The binder covers a surface of a Nannocystis type II toxin-antitoxin RelE/ParE family toxin where strands and helices meet. Hydrophobic side chains from both form a patch, with charged and polar residues around it.

Target sequence: MSLPVRLSHFALADLSALYAFRDNLHPHGTHLRRLQLDLAIERLIRQIQEFPLAYPPWRANVRRIIHPRFFLAIFYTVPQDHIVVLGITDQRQDPRRLRFTAR

The starting design is a 74-residue minibinder with three helices: MSKKEKKKLKAKLAKEFTDEMNKELAKITGGEGEFDKEEFKKALKKLEKKFKGNPDFSEFIEEYKILYKKFFKN

Co-folded model of the target and the binder:
């Protein structure tokens, strides 16, 4: 049984920037196609849904999953019976610049 | 228009579309900071009507239908 997913407004805004500058996510500095990013995000979301508590705590109740190949990270929480995606970012981003941590 | 300028314009339009989605989602959720599949679908339907026939945003409508499947279906 997989938990339902909710998105934060911050995560939706992150997606806009992420797709616009997606080439930066590729570890070899090569072009990252839209479909590659689509599949990368889907893979991480499905892993979170299948194993919500398997990935390391990042801060307090926030957990972080990292893509095995791209510099892609998803930040999320698991309140009660669902998943809240807080951020979708380059894993190297300064934590203070994460949208969900500001204000 | 150069390739660089086209990429910048697309990024600007993508941000504008996302801002419109978040505005609509804020109305639907009553200002809550998060949304589910039904709220996302409702917001997207409203934007699809709002931007019907607008070539700047037709691509983003289809992209967000794909995002719906990735985040909420399965």
């Amino acid at each position: 049984m997989s938990l339902p997913v909710r998105l934060s407004h911050f995560a939706l805004a992150d997606l806009s920037a992420l797709y616009a500058f997606r080439d930066n996510l590729h570890p070899h500095g090569t072009h990252l196609r839209r479909l590659q990013l689509d599949l990368a995000i889907e893979r991480l979301i499905r892993q979170i849904q299948e194993f919500p508590l398997a990935y390391p705590p990042w801060r307090a109740n926030v957990r972080r999953i990292i893509h095995p190949r791209f510099f892609l990270a998803i930040f999320y929480t698991v309140p009660q019976d669902h998943i809240v995606v807080l951020g979708i970012t380059d894993q190297r981003q300064d934590p203070r610049r994460l949208r969900f941590t500001a204000r | 228009m150069s390739k660089k300028e086209k990429k910048k314009l697309k990024a600007k339009l993508a941000k504008e579309f996302t801002d419109e989605m978040n505005k609509e989602l804020a109305k639907i959720t009553g200002g809550e900071g998060e949304f589910d599949k039904e709220e996302f679908k409702k917001a997207l339907k409203k934007l699809e009507k709002k931007f019907k026939g607008n070539p700047d945003f037709s691509e983003f409508i289809e992209e967000y239908k794909i995002l719906y499947k990735k985040f909420f279906k399965n």

All structures and outcomes here are computed, and none has been checked by experiment. Mutations are always in the binder, and each step is made from, and compared with, the best design so far.

## Step 1: T18N and F35Q

T18, in helix 1, rests against target L12. F35, in the loop after that helix, forms a backbone hydrogen bond with target L7 and contacts L7, S8, H9 and L12. With both mutated, the modelled interface deteriorates severely. No reliable binding pose emerges, possibly because polar amides suit these leucines poorly, though the two effects cannot be separated here.

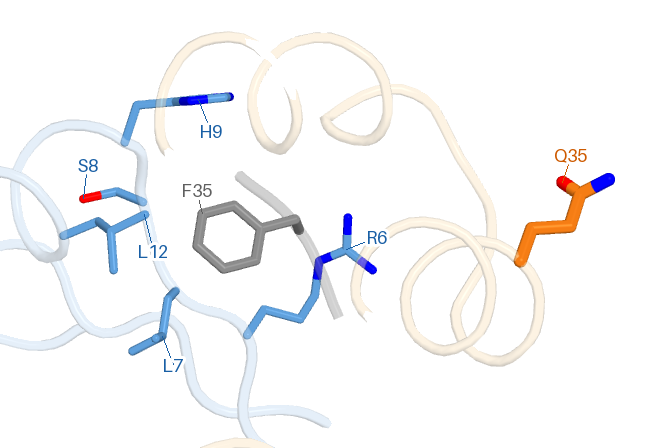
F35Q laid onto the earlier design's pose near target L7, H9 and L12, with the old side chain gray, the new one orange and target residues blue. Only one of the repeated predictions is pictured each time, with dashes for its possible hydrogen bonds; the text follows the consensus of the predictions, so the two can differ.

## Step 2: N22D

N22, in helix 1, hydrogen-bonds to the backbone and side chain of target H9 and also touches L12. Predicted affinity decreases with aspartate. D22 only grazes H9, and binder T18 loses its contact with target L12. Unlike asparagine, a charged aspartate side chain cannot donate a hydrogen bond, which probably matters here.

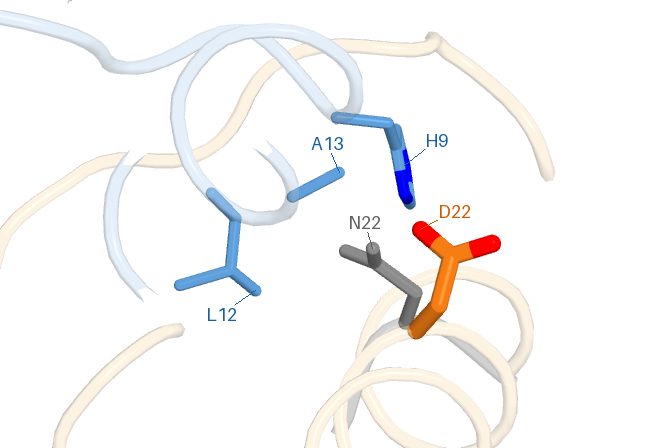
N22D beside target H9, L12 and A13.

## Step 3: E63N and Y64I

In helix 3, E63 forms a salt bridge with target R34, while Y64 lies against target L12. The double mutant is expected to be a weaker binder. N63 holds R34 through a hydrogen bond in place of the salt bridge, and I64 leaves L12 and just brushes target S16. The missing charge, the missing ring or both could be responsible.

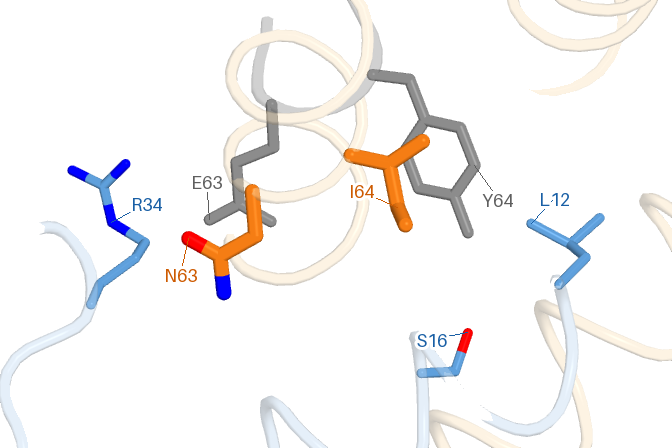
E63N and Y64I with target L12, S16 and R34.

## Step 4: F35V and F71M

F35 lies along target L7, S8, H9 and L12, and F71 reaches from helix 3 to target L7, L15, I41, I45 and I88. Replacing both rings brings a large decrease in predicted affinity. The binder can no longer be placed with confidence. Lost hydrophobic packing is a plausible cause, but this step does not show which mutation matters more.

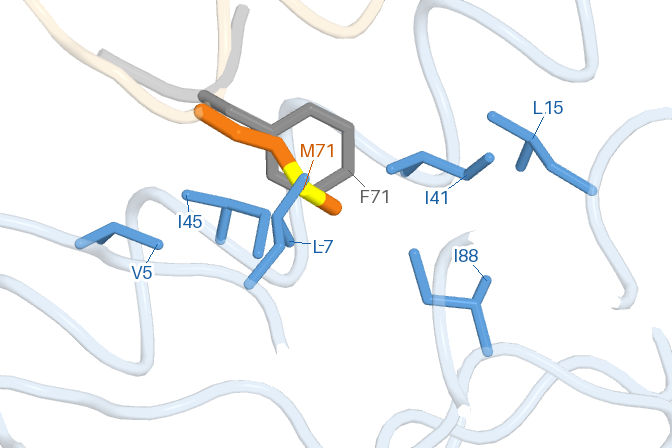
F71M among target L7, L15, I41, I45 and I88.

## Step 5: T18W and K70N

T18 touches target L12, while K70, in helix 3, contacts target D38 and forms a salt bridge with E42. The modelled interface deteriorates. W18 spans target L12 and A13, N70 hydrogen-bonds to D38, and binder K73 takes over the bridge to E42. However, binder N22 loses its hold on target H9, perhaps displaced by the bulky tryptophan one turn away, although neither mutation is tested alone.

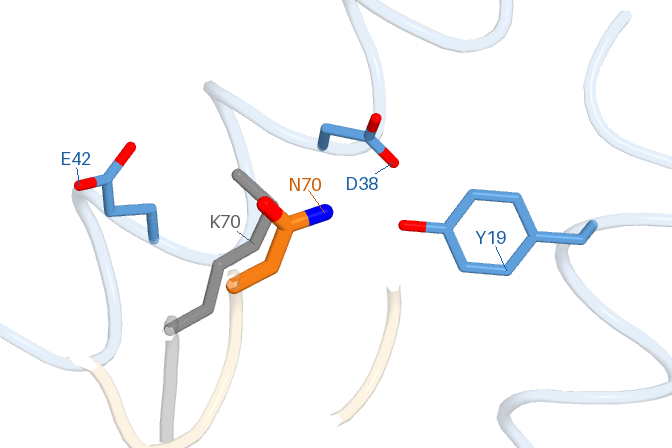
K70N near target Y19, D38 and E42.

## Step 6: E34W

The loop residue E34 sits against target R6 and V84, pairing its charge with the arginine. With tryptophan there, the design is expected to be a much weaker binder. No dependable complex is predicted. The large neutral ring cannot form the salt bridge, and it may also crowd the loop away from the target's strand.

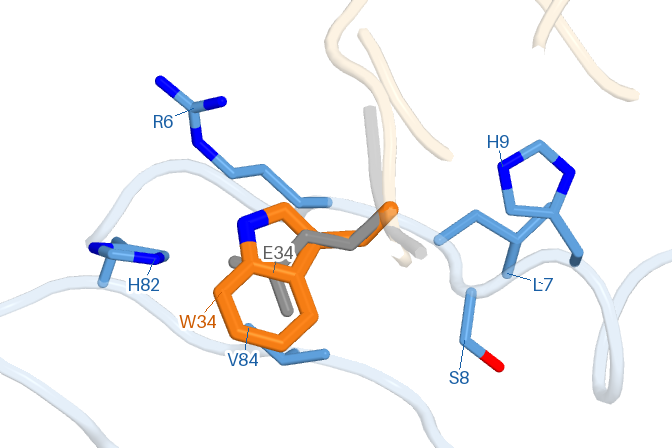
E34W with target R6, L7, H82 and V84.

## Step 7: E63I

E63, the salt-bridge partner of target R34, now changes alone to a hydrophobic residue. Predicted affinity decreases. I63 contacts target Y19 instead, while binder K7 and K10 pick up target F21 and A20, respectively. These additions apparently do not make up for losing the bridge and the hydrogen bond from binder N22 to the target H9 backbone.

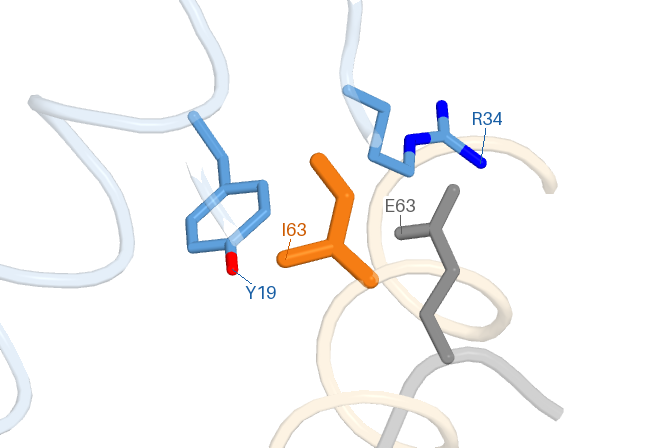
E63I near target Y19 and R34.

## Step 8: F35Q

This time F35, which covers target L7, S8, H9 and L12, becomes glutamine with binder T18 left intact. The modelled interface deteriorates sharply, leaving no trustworthy pose. F35Q is therefore enough to cause a loss like that in step 1. Glutamine has the same backbone groups for bonding to L7, so the ring's packing is probably what holds this stretch in place.

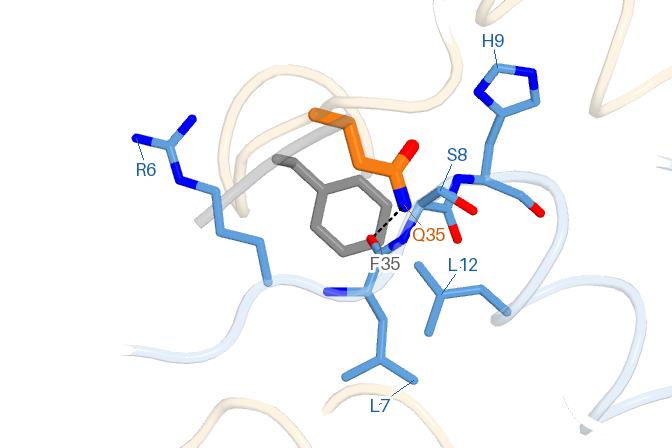
F35Q alongside target R6, L7, S8, H9 and L12.

## Step 9: L25K

L25, in helix 1, makes only glancing contact with target H9 and L12. Lysine causes a steep decrease in predicted affinity, and the binder's position becomes uncertain. Such light contacts do not explain so large an effect. Leucine may support the binder's own fold, or the site may be too enclosed for a charge.

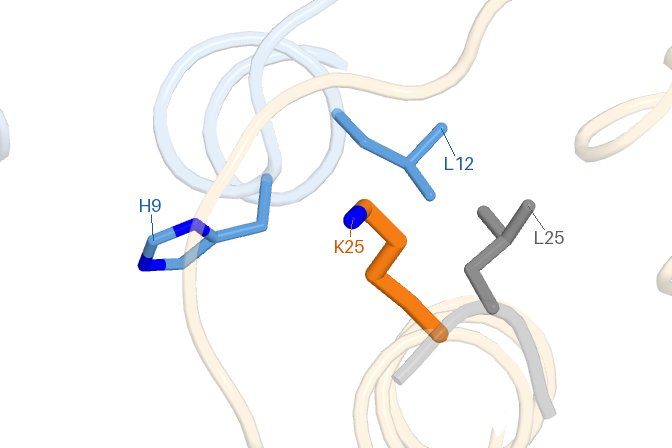
L25K next to target H9 and L12.

## Step 10: G33D

G33, in the loop, shares a backbone hydrogen bond with target H9. The aspartate variant is expected to be a stronger binder, and it replaces the starting design as the best design so far. D33 makes the same bond, so the contacts do not account for the gain. One possibility is that replacing flexible glycine steadies the loop.

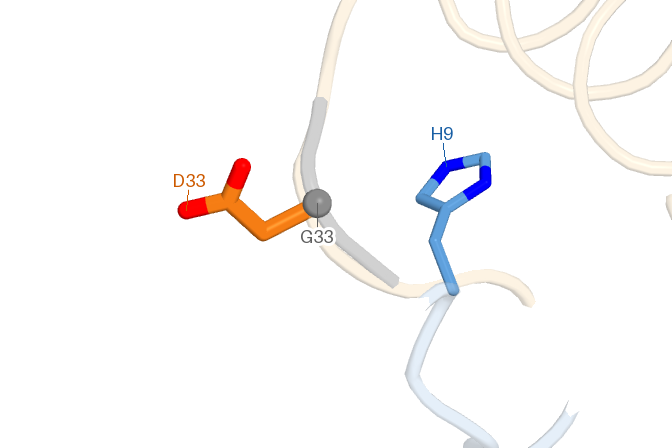
G33D beside target H9.

## Step 11: K15N and D33H

K15, in helix 1, scarcely reaches target S16, and the newly adopted D33 bonds to the backbone of target H9. Together these mutations greatly decrease predicted affinity. N15 gains a hydrogen bond to S16 and H33 keeps the backbone bond, but binder N22 loses a hydrogen bond to H9, and binder K73 comes close to target R46. That lost bond and the repulsion between positive charges may contribute, though neither mutation can be singled out.

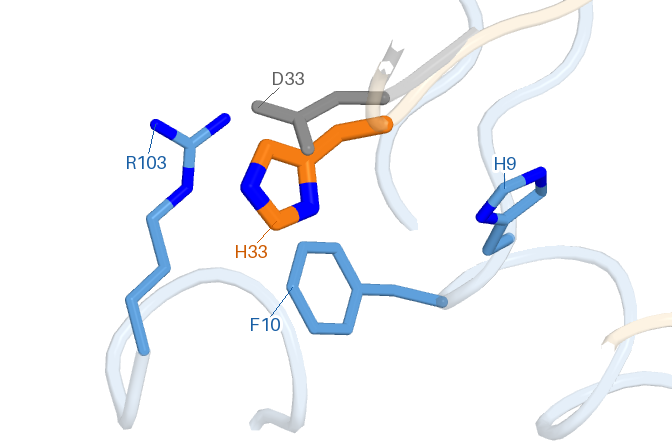
D33H with target H9, F10 and R103.

## Step 12: E63I

Isoleucine again replaces E63, the partner of target R34, now in the design carrying G33D. The result is expected to be a far weaker binder, and it has no well-defined pose on the target. Every replacement tried here removes the negative charge and fares worse, which suggests that the salt bridge helps position helix 3.

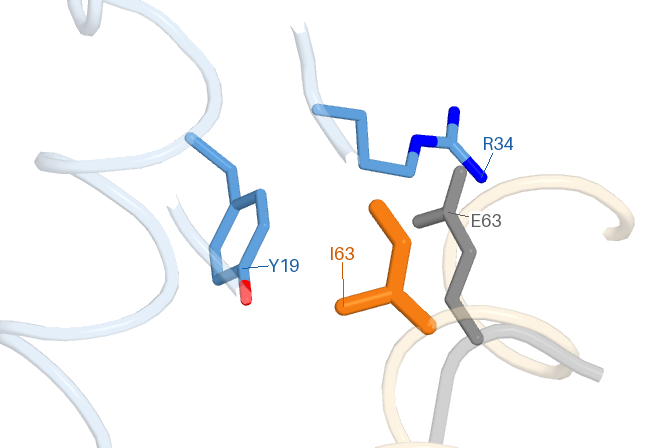
E63I with target Y19 and R34.

## Step 13: T18V

T18 leans on target L12, and valine keeps its branched shape while exchanging the hydroxyl for a methyl group. The modelled interface improves, so T18V is carried forward with G33D. V18 contacts target L12, A13 and S16, and the backbone of binder A14 gains a hydrogen bond to S16. Binder M21 and F72 also reach target L12 and L7, respectively. A compact nonpolar side chain probably lets helix 1 settle closer to the target's helix.

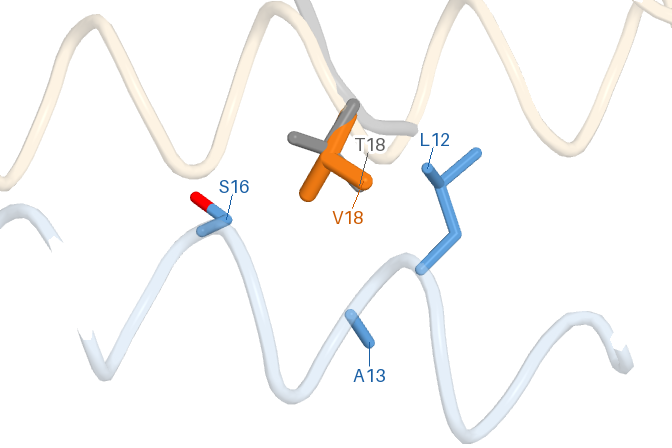
T18V against target L12, A13 and S16.

## Step 14: K70I and F71M

At this point K70 touches target D38 and E42 without a salt bridge, and F71 sits among target L7, L15, I41, I45 and I88. Predicted affinity increases, and both mutations are kept. I70 retains D38 and E42, adds target I41, and hydrogen-bonds through its backbone to target R46. M71 gives up I41 but reaches target V85. The pair seems to cover the hydrophobic patch more fully, although neither earns the credit alone. Methionine's acceptance here also hints that F35V was the main problem in step 4.

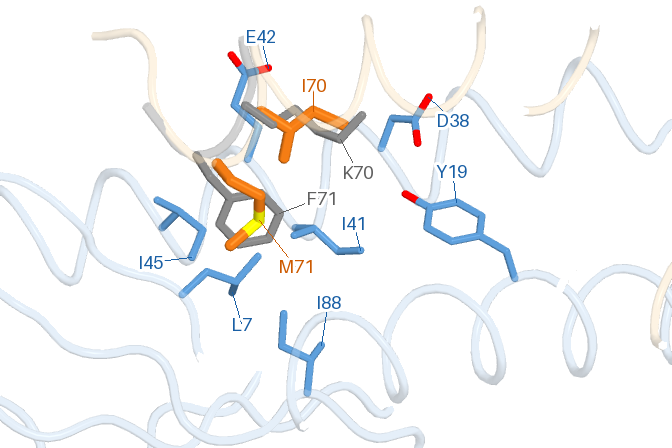
K70I and F71M among target L7, D38, I41, E42, I45 and I88.

## Step 15: L67Q

L67, in helix 3, meets target L15, leucine against leucine. With glutamine, the modelled interface deteriorates badly. Q67 still touches L15 and adds target Y19, while binder N22 loses its hydrogen bond to the target H9 backbone. Burying a polar amide against leucine likely costs more than the added contact returns.

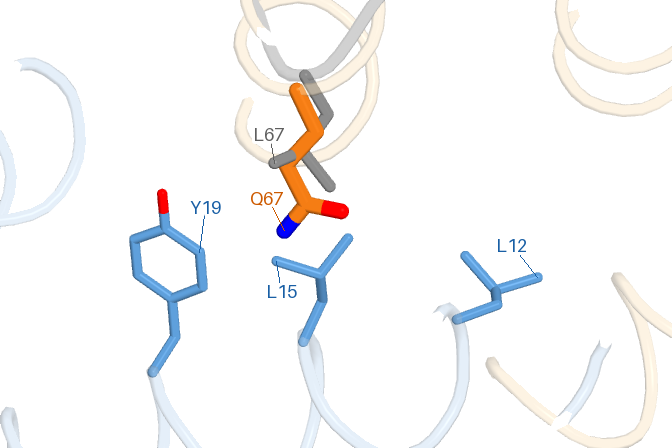
L67Q near target L12, L15 and Y19.

## Step 16: I70Y and M71F

I70 contacts target D38, I41, E42 and R46, and M71 contacts target L7, L15, I45, V85 and I88. With aromatic residues at both positions, predicted affinity is essentially unchanged, and the mutations are not kept. Y70 lies on target D38, L39 and E42 without the bond to R46, while F71 keeps methionine's partners and adds I41. Binder F40 and Y64 lose touch with target L12, so gains and losses may cancel.

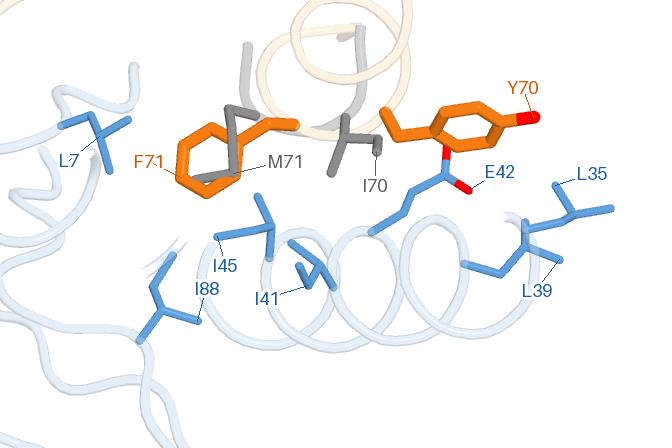
I70Y and M71F among target L7, L39, I41, E42, I45 and I88.

## The final design

The best design overall comes from step 14 and carries G33D, T18V, K70I and F71M. Its interface is predicted with confidence, and it is expected to be a much stronger binder than the starting design.

Final sequence: MSKKEKKKLKAKLAKEFVDEMNKELAKITGGEDEFDKEEFKKALKKLEKKFKGNPDFSEFIEEYKILYKIMFKN

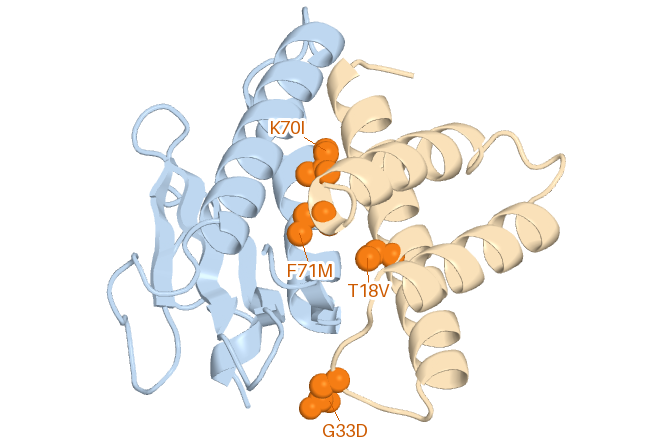
The whole final complex, with the target pale blue, the binder pale orange and the side chains that differ from the start as orange spheres.

## What this target wants

The predictions favor a binder loop that pairs its backbone with target L7 and H9, with phenylalanine at 35, an acidic residue at 34 facing target R6, and aspartate over glycine at 33. On helix 1 they favor a compact hydrophobic residue at 18 against target L12, asparagine at 22 to hydrogen-bond with target H9, and leucine at 25.

On helix 3, the preference is for glutamate at 63 opposite target R34 and leucine at 67 against target L15. Binder positions 70 and 71 allow more freedom, with isoleucine and methionine doing about as well as tyrosine and phenylalanine over the patch around target L7, I41, I45 and I88.

The predictions argue against polar or charged replacements at binder positions 25, 35 and 67, against trading the acids at 34 and 63 for hydrophobic residues, and against changes that loosen binder N22 from target H9, even when they add contacts elsewhere.